Mutating a minibinder against a bacterial alpha-L-rhamnosidase protein

The target was a bacterial alpha-L-rhamnosidase C-terminal domain-containing protein.

Target sequence: MVRRSHTYVLALNELWSGEFESEPYEVSWAGEALIFVRTLWSEGLETAQARVQISPDGVHWCDEGSIVELVPAPGMTFQRVDRFGGWLRLAGTLPAGASVKAIAYVVAKE

Starting binder sequence: DKEVEAYFTPEFFELLKKSKYRERMKYLRERLRKVFRKFGIGAAERIIAILRRNFSENMYKQFYYLVLDVVAEVQQ

The two are predicted to dock like this:
């Protein structure tokens, strides 16, 4: 049996500043995931974090506890997550004066 | 039925599709509150059917649970 894998795009060339959240995706079929953030462009950023959030319904959200580090452009970082709820997204707050243009992915696996 | 449908126009659907998550959920929640205030929570089944026909599976599932959340809110 071949295990399923699917890549979801949480953010496509998206500008993050201040409070941000990505699009959420239902991944209840998956047992584990890798979450990547590519920094395409940045200003005023030394380092910051995107928090991994989980949800049972895509409406109410909890911090899962994992983070994906955001680094100045050019860069890509990732985090592994498992034992998550049905939905995943990224959320965070950038420091004043900082902004990031990002692509974010979830690679979900059975 | 037609009165409920008047609150869910193609223009409103495009607004939801073009908005980011926070705004999209806010706009729909506000619209749901207005509709439920005017027509009661009995409108929920009709609204769910409208949303199912007009949105992708991922978006529809978010909206379905939002409808349930607002129903619970107004029943308090």
């Amino acid at each position: 049996m071949v295990r399923r894998s699917h890549t979801y795009v949480l953010a496509l060339n998206e500008l993050w500043s201040g409070e941000f959240e990505s699009e959420p995706y239902e991944v209840s079929w998956a047992g584990e995931a890798l979450i990547f953030v590519r920094t395409l462009w940045s200003e005023g950023l030394e380092t910051a974090q995107a928090r991994v959030q989980i949800s049972p319904d895509g409406v109410h959200w909890c911090d899962e506890g994992s983070i994906v580090e955001l680094v100045p452009a050019p860069g890509m970082t990732f985090q592994r997550v498992d034992r998550f709820g049905g939905w995943l997204r990224l959320a965070g707050t950038l420091p004043a004066g900082a902004s990031v243009k990002a692509i974010a992915y979830v690679v979900a696996k059975e | 039925d037609k009165e409920v449908e008047a609150y869910f126009t193609p223009e409103f659907f495009e607004l939801l599709k073009k908005s980011k998550y926070r705004e999209r959920m806010k706009y729909l929640r506000e619209r749901l509150r207005k509709v439920f205030r005017k027509f009661g929570i009995g409108a929920a089944e009709r609204i769910i059917a409208i949303l199912r026909r007009n949105f992708s599976e991922n978006m529809y599932k978010q909206f379905y649970y939002l409808v349930l959340d607002v129903v619970a809110e107004v029943q308090q």

All the structures and binding effects described here were computed, and none was measured.

The first candidate, R24→N, was predicted to reduce affinity sharply. The binder's R24, on helix 3, had formed a salt bridge with the target's E23. Asparagine is shorter and uncharged, and with it the binder had no reliable placement on the target, suggesting that this charge pair helped anchor the complex.

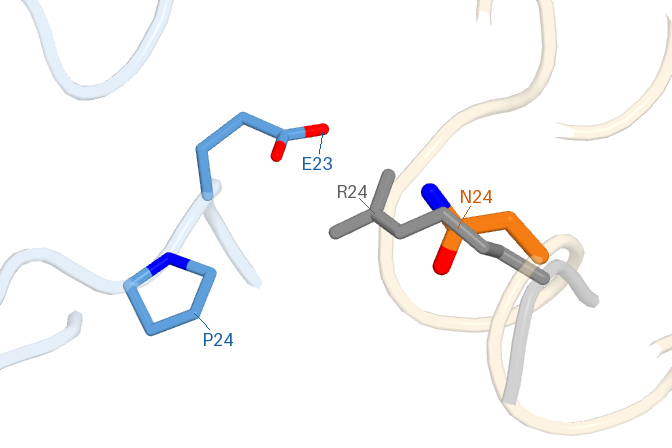
R24→N near the target's E23 and P24, with the old side chain in gray, the new one in orange and target residues in blue. Each close-up shows one of several predicted models, with close polar atoms joined by dashes; the text follows the consensus of the predictions, so the two can differ.

With R24→L, R29→A and L66→E, the binder was expected to bind much less tightly. No dependable pose emerged. Leucine could not replace the salt bridge to the target's E23, and glutamate put a charge where L66, on helix 5, had rested against the target's greasy V59. R29 had only grazed that valine. The mutations' separate costs were unknown.

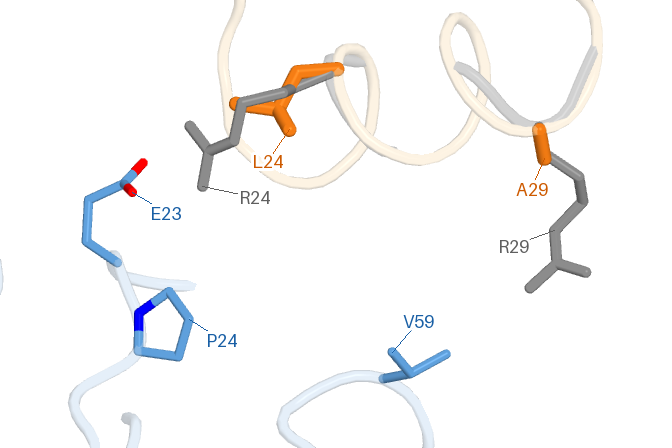
R24→L and R29→A, overlaid on the earlier pose, with the target's E23, P24 and V59.

The forecast for Y65→N was better binding. The helix 5 tyrosine had simply leaned on the target's D57. Asparagine kept that contact and added a hydrogen bond to the D57 backbone, so a small amide seemed to suit this loop better than a bulky ring. Although the binder's Y21 lost a backbone hydrogen bond to the target's E23, this candidate became the current lead.

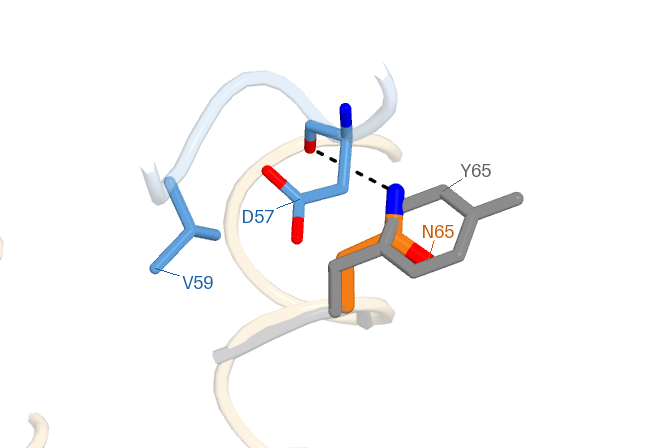
Y65→N beside the target's D57 and V59.

For the candidate with R31→V and Y64→K, computed affinity improved. Neither position, on helices 3 and 5 respectively, touched the target consistently before or after, so the contacts did not explain the gain. Both mutations joined Y65→N in the current lead.

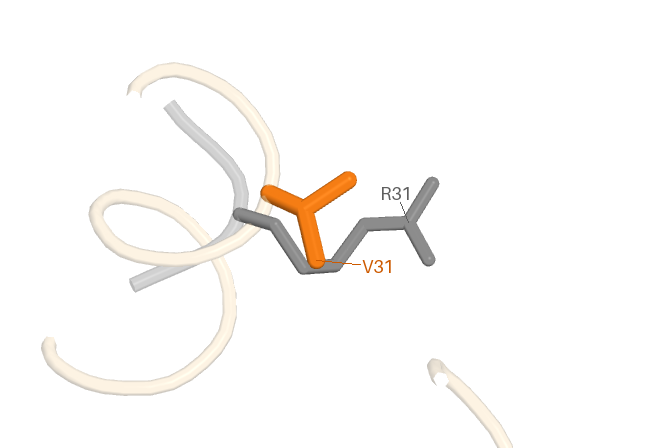
R31→V, with no target residue close enough to be drawn.

The combination of R24→L, M25→F and Q62→K was predicted to be strongly affinity-reducing, and it left the pose uncertain. The binder again gave up R24's salt bridge to the target's E23, which might have been damaging enough alone. It also placed a large ring where M25 had brushed the target's G58 and V59, and a charge where Q62 had nestled against the target's P24 and W87.

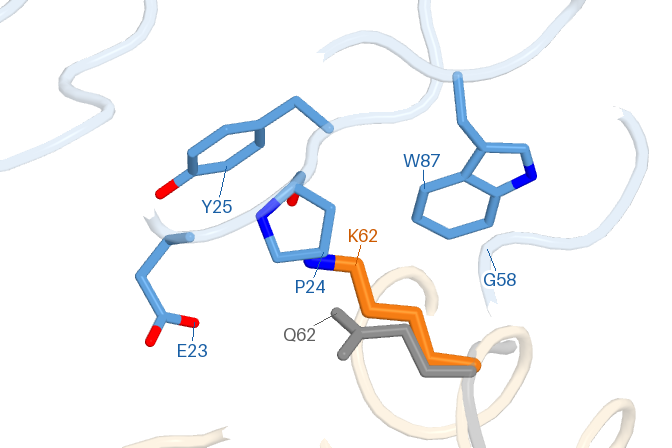
Q62→K, overlaid on the earlier pose, among the target's E23, P24, Y25, G58 and W87.

Following Q62→S alone, the binder was expected to hold the target less tightly. Glutamine had reached from helix 5 to both P24 and W87 on the target, while serine touched only W87. The shorter side chain probably left the proline less well covered.

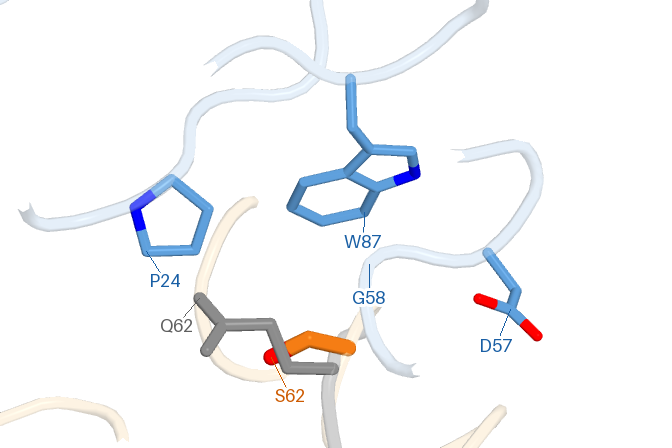
Q62→S with the target's P24, D57, G58 and W87.

For R22→H, R24→Y and Q62→G together, the prediction was much worse binding. Histidine still hydrogen-bonded to the target's E21 but lacked R22's salt bridges to E19 and E21. Tyrosine traded the salt bridge to the target's E23 for a glancing contact, and glycine hardly reached W87. The binder's M25 settled against the target's V59, while its D69 let go of the target's H60. Lost charge pairing was a plausible cause, though not an isolated one.

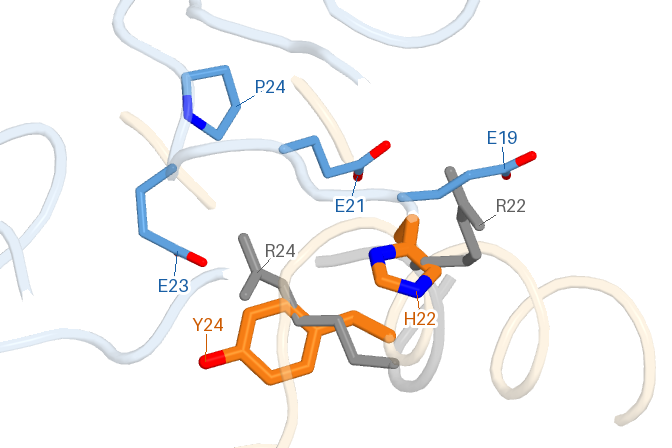
R22→H and R24→Y facing the target's E19, E21, E23 and P24.

With K20→Y, R29→F and L66→I, modelled affinity fell steeply. From a binder loop, K20 had lain against the target's E14, formed a salt bridge with it and hydrogen-bonded to the L15 backbone. Tyrosine had no charge to offer, and the other mutations reshaped side chains near the target's V59. No convincing pose remained to show which mattered most.

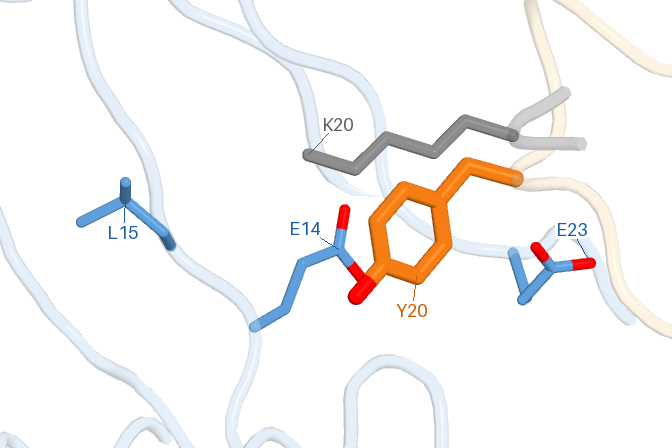
K20→Y near the target's E14, L15 and E23.

By itself, K20→L was classed as a large predicted loss of affinity. Leucine still lay against the target's E14, but the salt bridge and the hydrogen bond to L15 were gone. Hydrocarbon contact was apparently a poor substitute for lysine's charged tip.

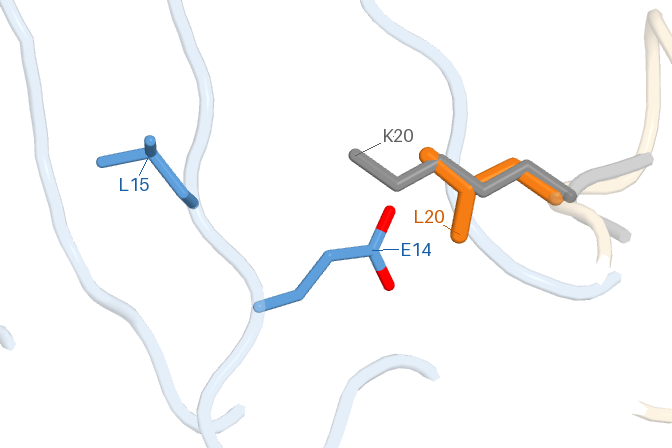
K20→L beside the target's E14 and L15.

After R22→M, the binder was predicted to bind far less tightly. Methionine preserved the packing and backbone hydrogen bond with the target's E21, but could not form salt bridges to E19 and E21. The binder's K20 also stopped packing against the target's E14. As at position 20, the charge seemed to be what counted.

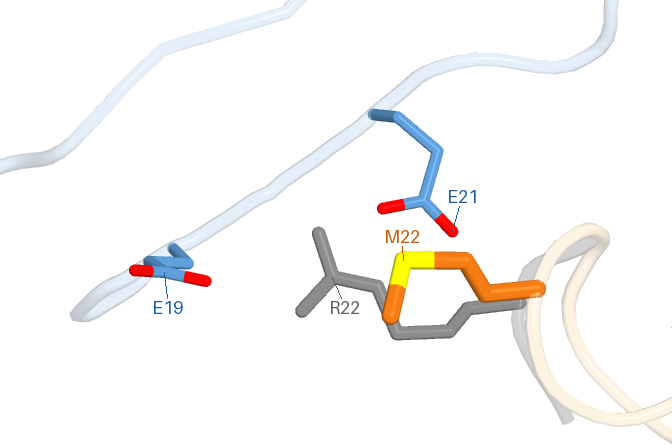
R22→M with the target's E19 and E21.

The outlook for Y21→K with D69→E was much weaker predicted binding, without a trustworthy pose. Y21, on helix 3, had pressed against the target's E21 and P24 while hydrogen-bonding to W61 and the G58 backbone, a job hard to imitate with a flexible lysine. Lengthening D69, on helix 5, might also have disturbed its hydrogen bond to the target's H60.

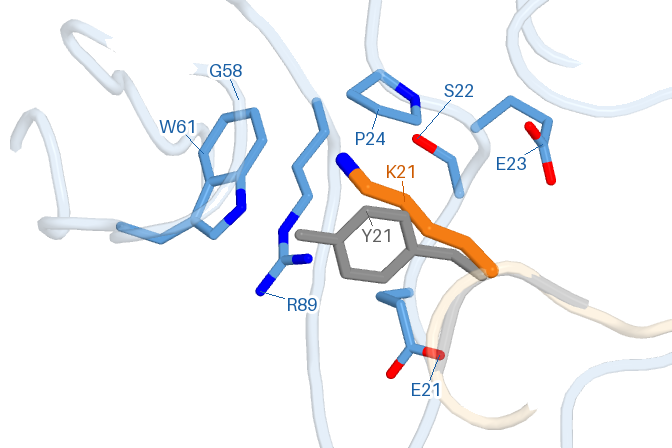
Y21→K, overlaid on the earlier pose, with target residues including E21, P24, G58 and W61.

For the candidate carrying Y60→F, N65→Y and V74→L, computed affinity declined. Binder positions 60 and 74 made no lasting target contact in either form. Restoring tyrosine at 65 removed the hydrogen bond to the target's D57 backbone, and the binder's D69 no longer packed against the target's H60. This agreed with the earlier gain from asparagine, although the accompanying mutations could have contributed.

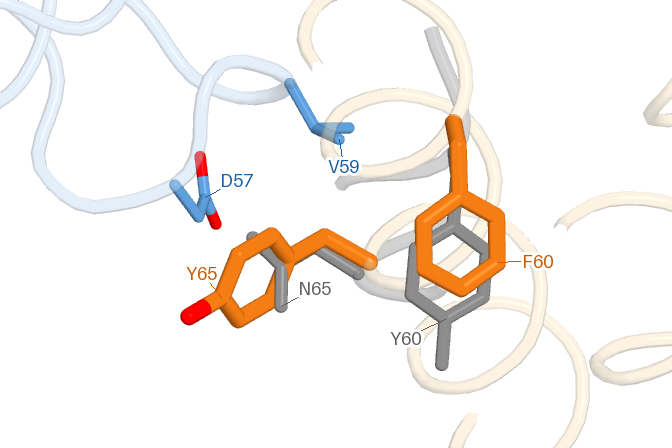
N65→Y and Y60→F, shown with the target's D57 and V59.

Together, K20→M, R22→K and N58→F were predicted to lower affinity greatly, and the binder found no reliable pose. Methionine removed the charge facing the target's E14, while lysine kept a shorter-reaching one opposite E19 and E21. On helix 5, N58 had hydrogen-bonded to the target's P24 backbone and touched Y25, and phenylalanine's ring could not make that bond. Whether lysine alone would serve at 22 stayed unresolved.

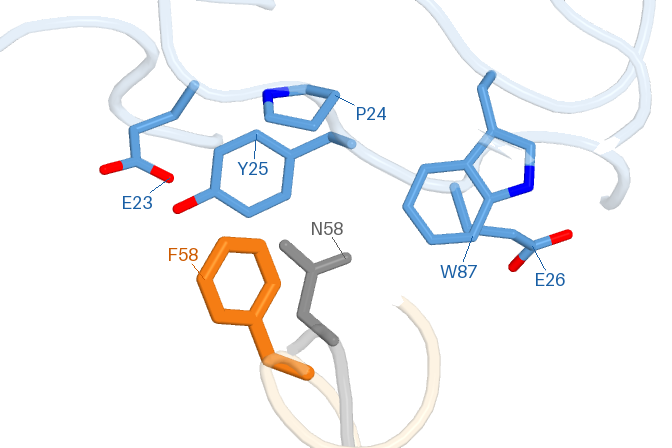
N58→F near the target's E23, P24, Y25, E26 and W87.

Following N58→M, the binder was expected to bind less tightly. Methionine spread across the target's Y25, E26 and W87 but gave up the hydrogen bond to the P24 backbone. Elsewhere, the binder's Y21 and Q62 gained hydrogen bonds, while its Y21 and R22 each lost some contact with the target's E21. Broader packing apparently did not repay the loss of a well-placed amide.

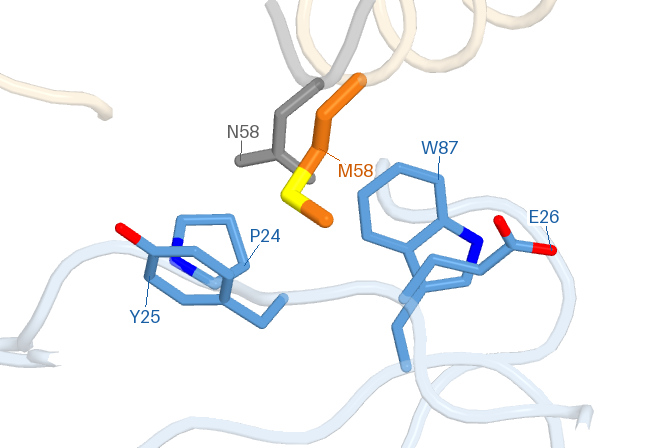
N58→M against the target's P24, Y25, E26 and W87.

The prediction for Y21→Q came out as worse binding. Glutamine still touched the target's P24 but lost tyrosine's packing on E21 and its hydrogen bonds to G58 and W61. The binder's Q62 picked up contacts with the target's G58, while its K20 parted from E14. A smaller polar side chain seemed unable to span the same gap.

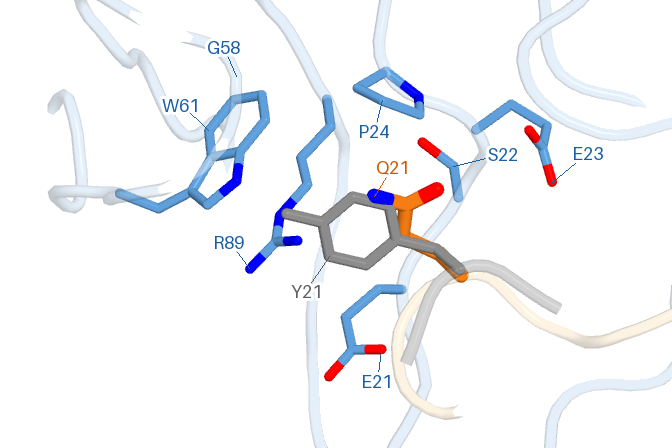
Y21→Q with target residues including E21, P24, G58 and W61.

With Y21→F and N58→Q, modelled affinity dropped sharply. Phenylalanine kept the packing on the target's E21 and P24 and made a backbone hydrogen bond to E23, but without a hydroxyl it lost the bonds to G58 and W61. The longer amide at binder position 58 bonded to the target's backbone at E26 instead of P24. Both mutations were chemically modest, and either could have driven the loss.

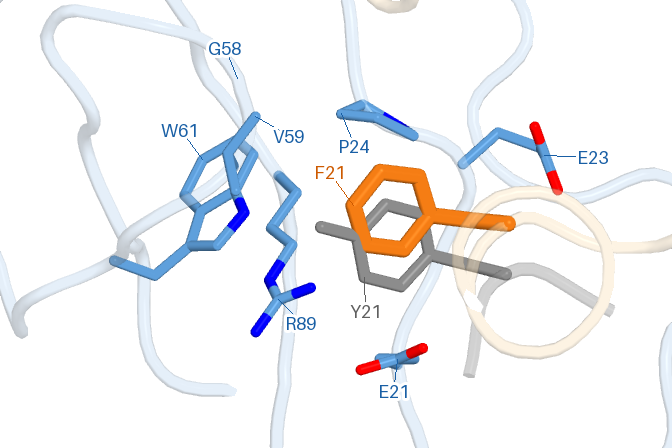
Y21→F with target residues including E21, E23, P24, G58 and W61.

The set F13→I, M59→R and Q62→S was predicted to enhance affinity. On helix 5, M59 had made no sustained target contact, whereas arginine formed a salt bridge to the target's E23. Serine packed against the target's G58 and W87 rather than P24 and W87, and position 13, on helix 2, stayed out of the interface. Since Q62→S alone had fared worse, the new salt bridge was the likeliest explanation, though M59→R was never tested separately. All three mutations entered the current lead.

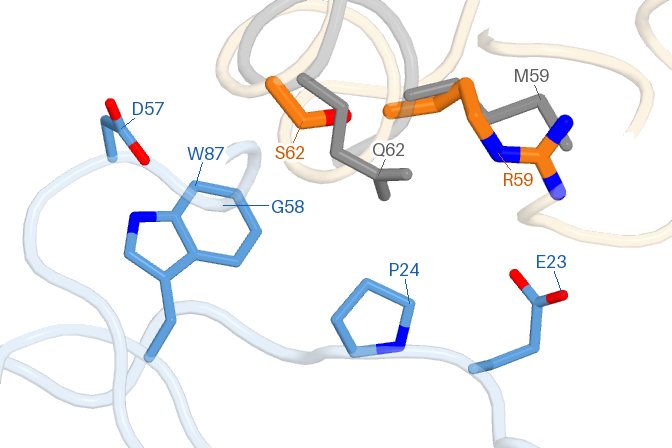
Q62→S and M59→R with the target's E23, P24, D57, G58 and W87.

After M25→L, N65→L and L66→I, the binder was expected to bind much more weakly, and its placement became uncertain. Leucine at 65 could not supply asparagine's side-chain hydrogen bond to the target's D57 backbone. The other mutations changed the shape of hydrophobic side chains beside the target's V59, so poor fit there was also possible.

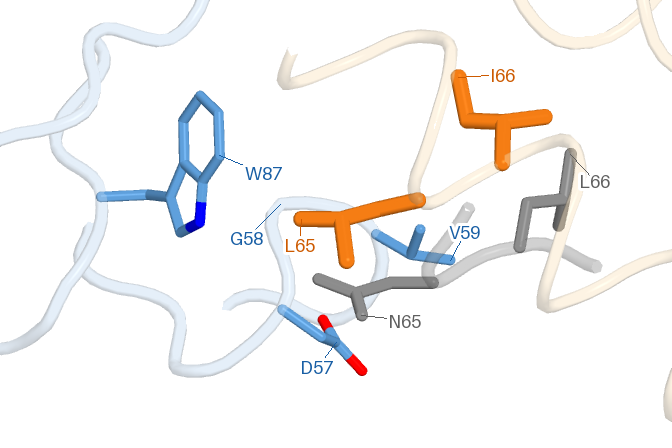
N65→L and L66→I near the target's D57, G58, V59 and W87.

The best design overall carried F13→I, R31→V, M59→R, Q62→S, Y64→K and Y65→N. It was predicted to bind far better than the starting binder, with a confidently modelled interface.

Final binder sequence: DKEVEAYFTPEFIELLKKSKYRERMKYLREVLRKVFRKFGIGAAERIIAILRRNFSENRYKSFKNLVLDVVAEVQQ

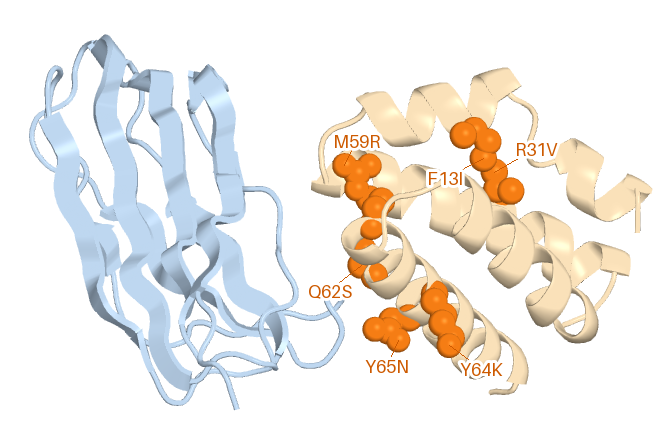
The final complex, with the target in pale blue, the binder in pale orange and side chains that differ from the start as orange spheres.

Above all, the predictions favored positive charges facing this target's glutamates: the binder's K20 opposite E14, R22 opposite E19 and E21, and R24 opposite E23. A neutral replacement at any of these positions brought a large predicted loss. The final binder also paired R59 with the target's E23 and K61 with its E26, though R59 arrived with other mutations and K61 was never varied.

The models also preferred side chains sized to hydrogen-bond with the target's loops. At binder position 21 that meant tyrosine, with its ring against the target's E21 and P24 and its hydroxyl available to W61 and the G58 backbone. At 58 and 65 it meant asparagine, bonding to the target's backbone at P24 and D57 respectively. The binder's L66 stayed against the target's V59 and its D69 against H60, although neither was tested alone, and serine at 62 was favored only alongside other mutations. The changes to avoid, by these predictions, were removing the anchoring charges, replacing Y21, and trading either asparagine for a bulkier, greasier side chain.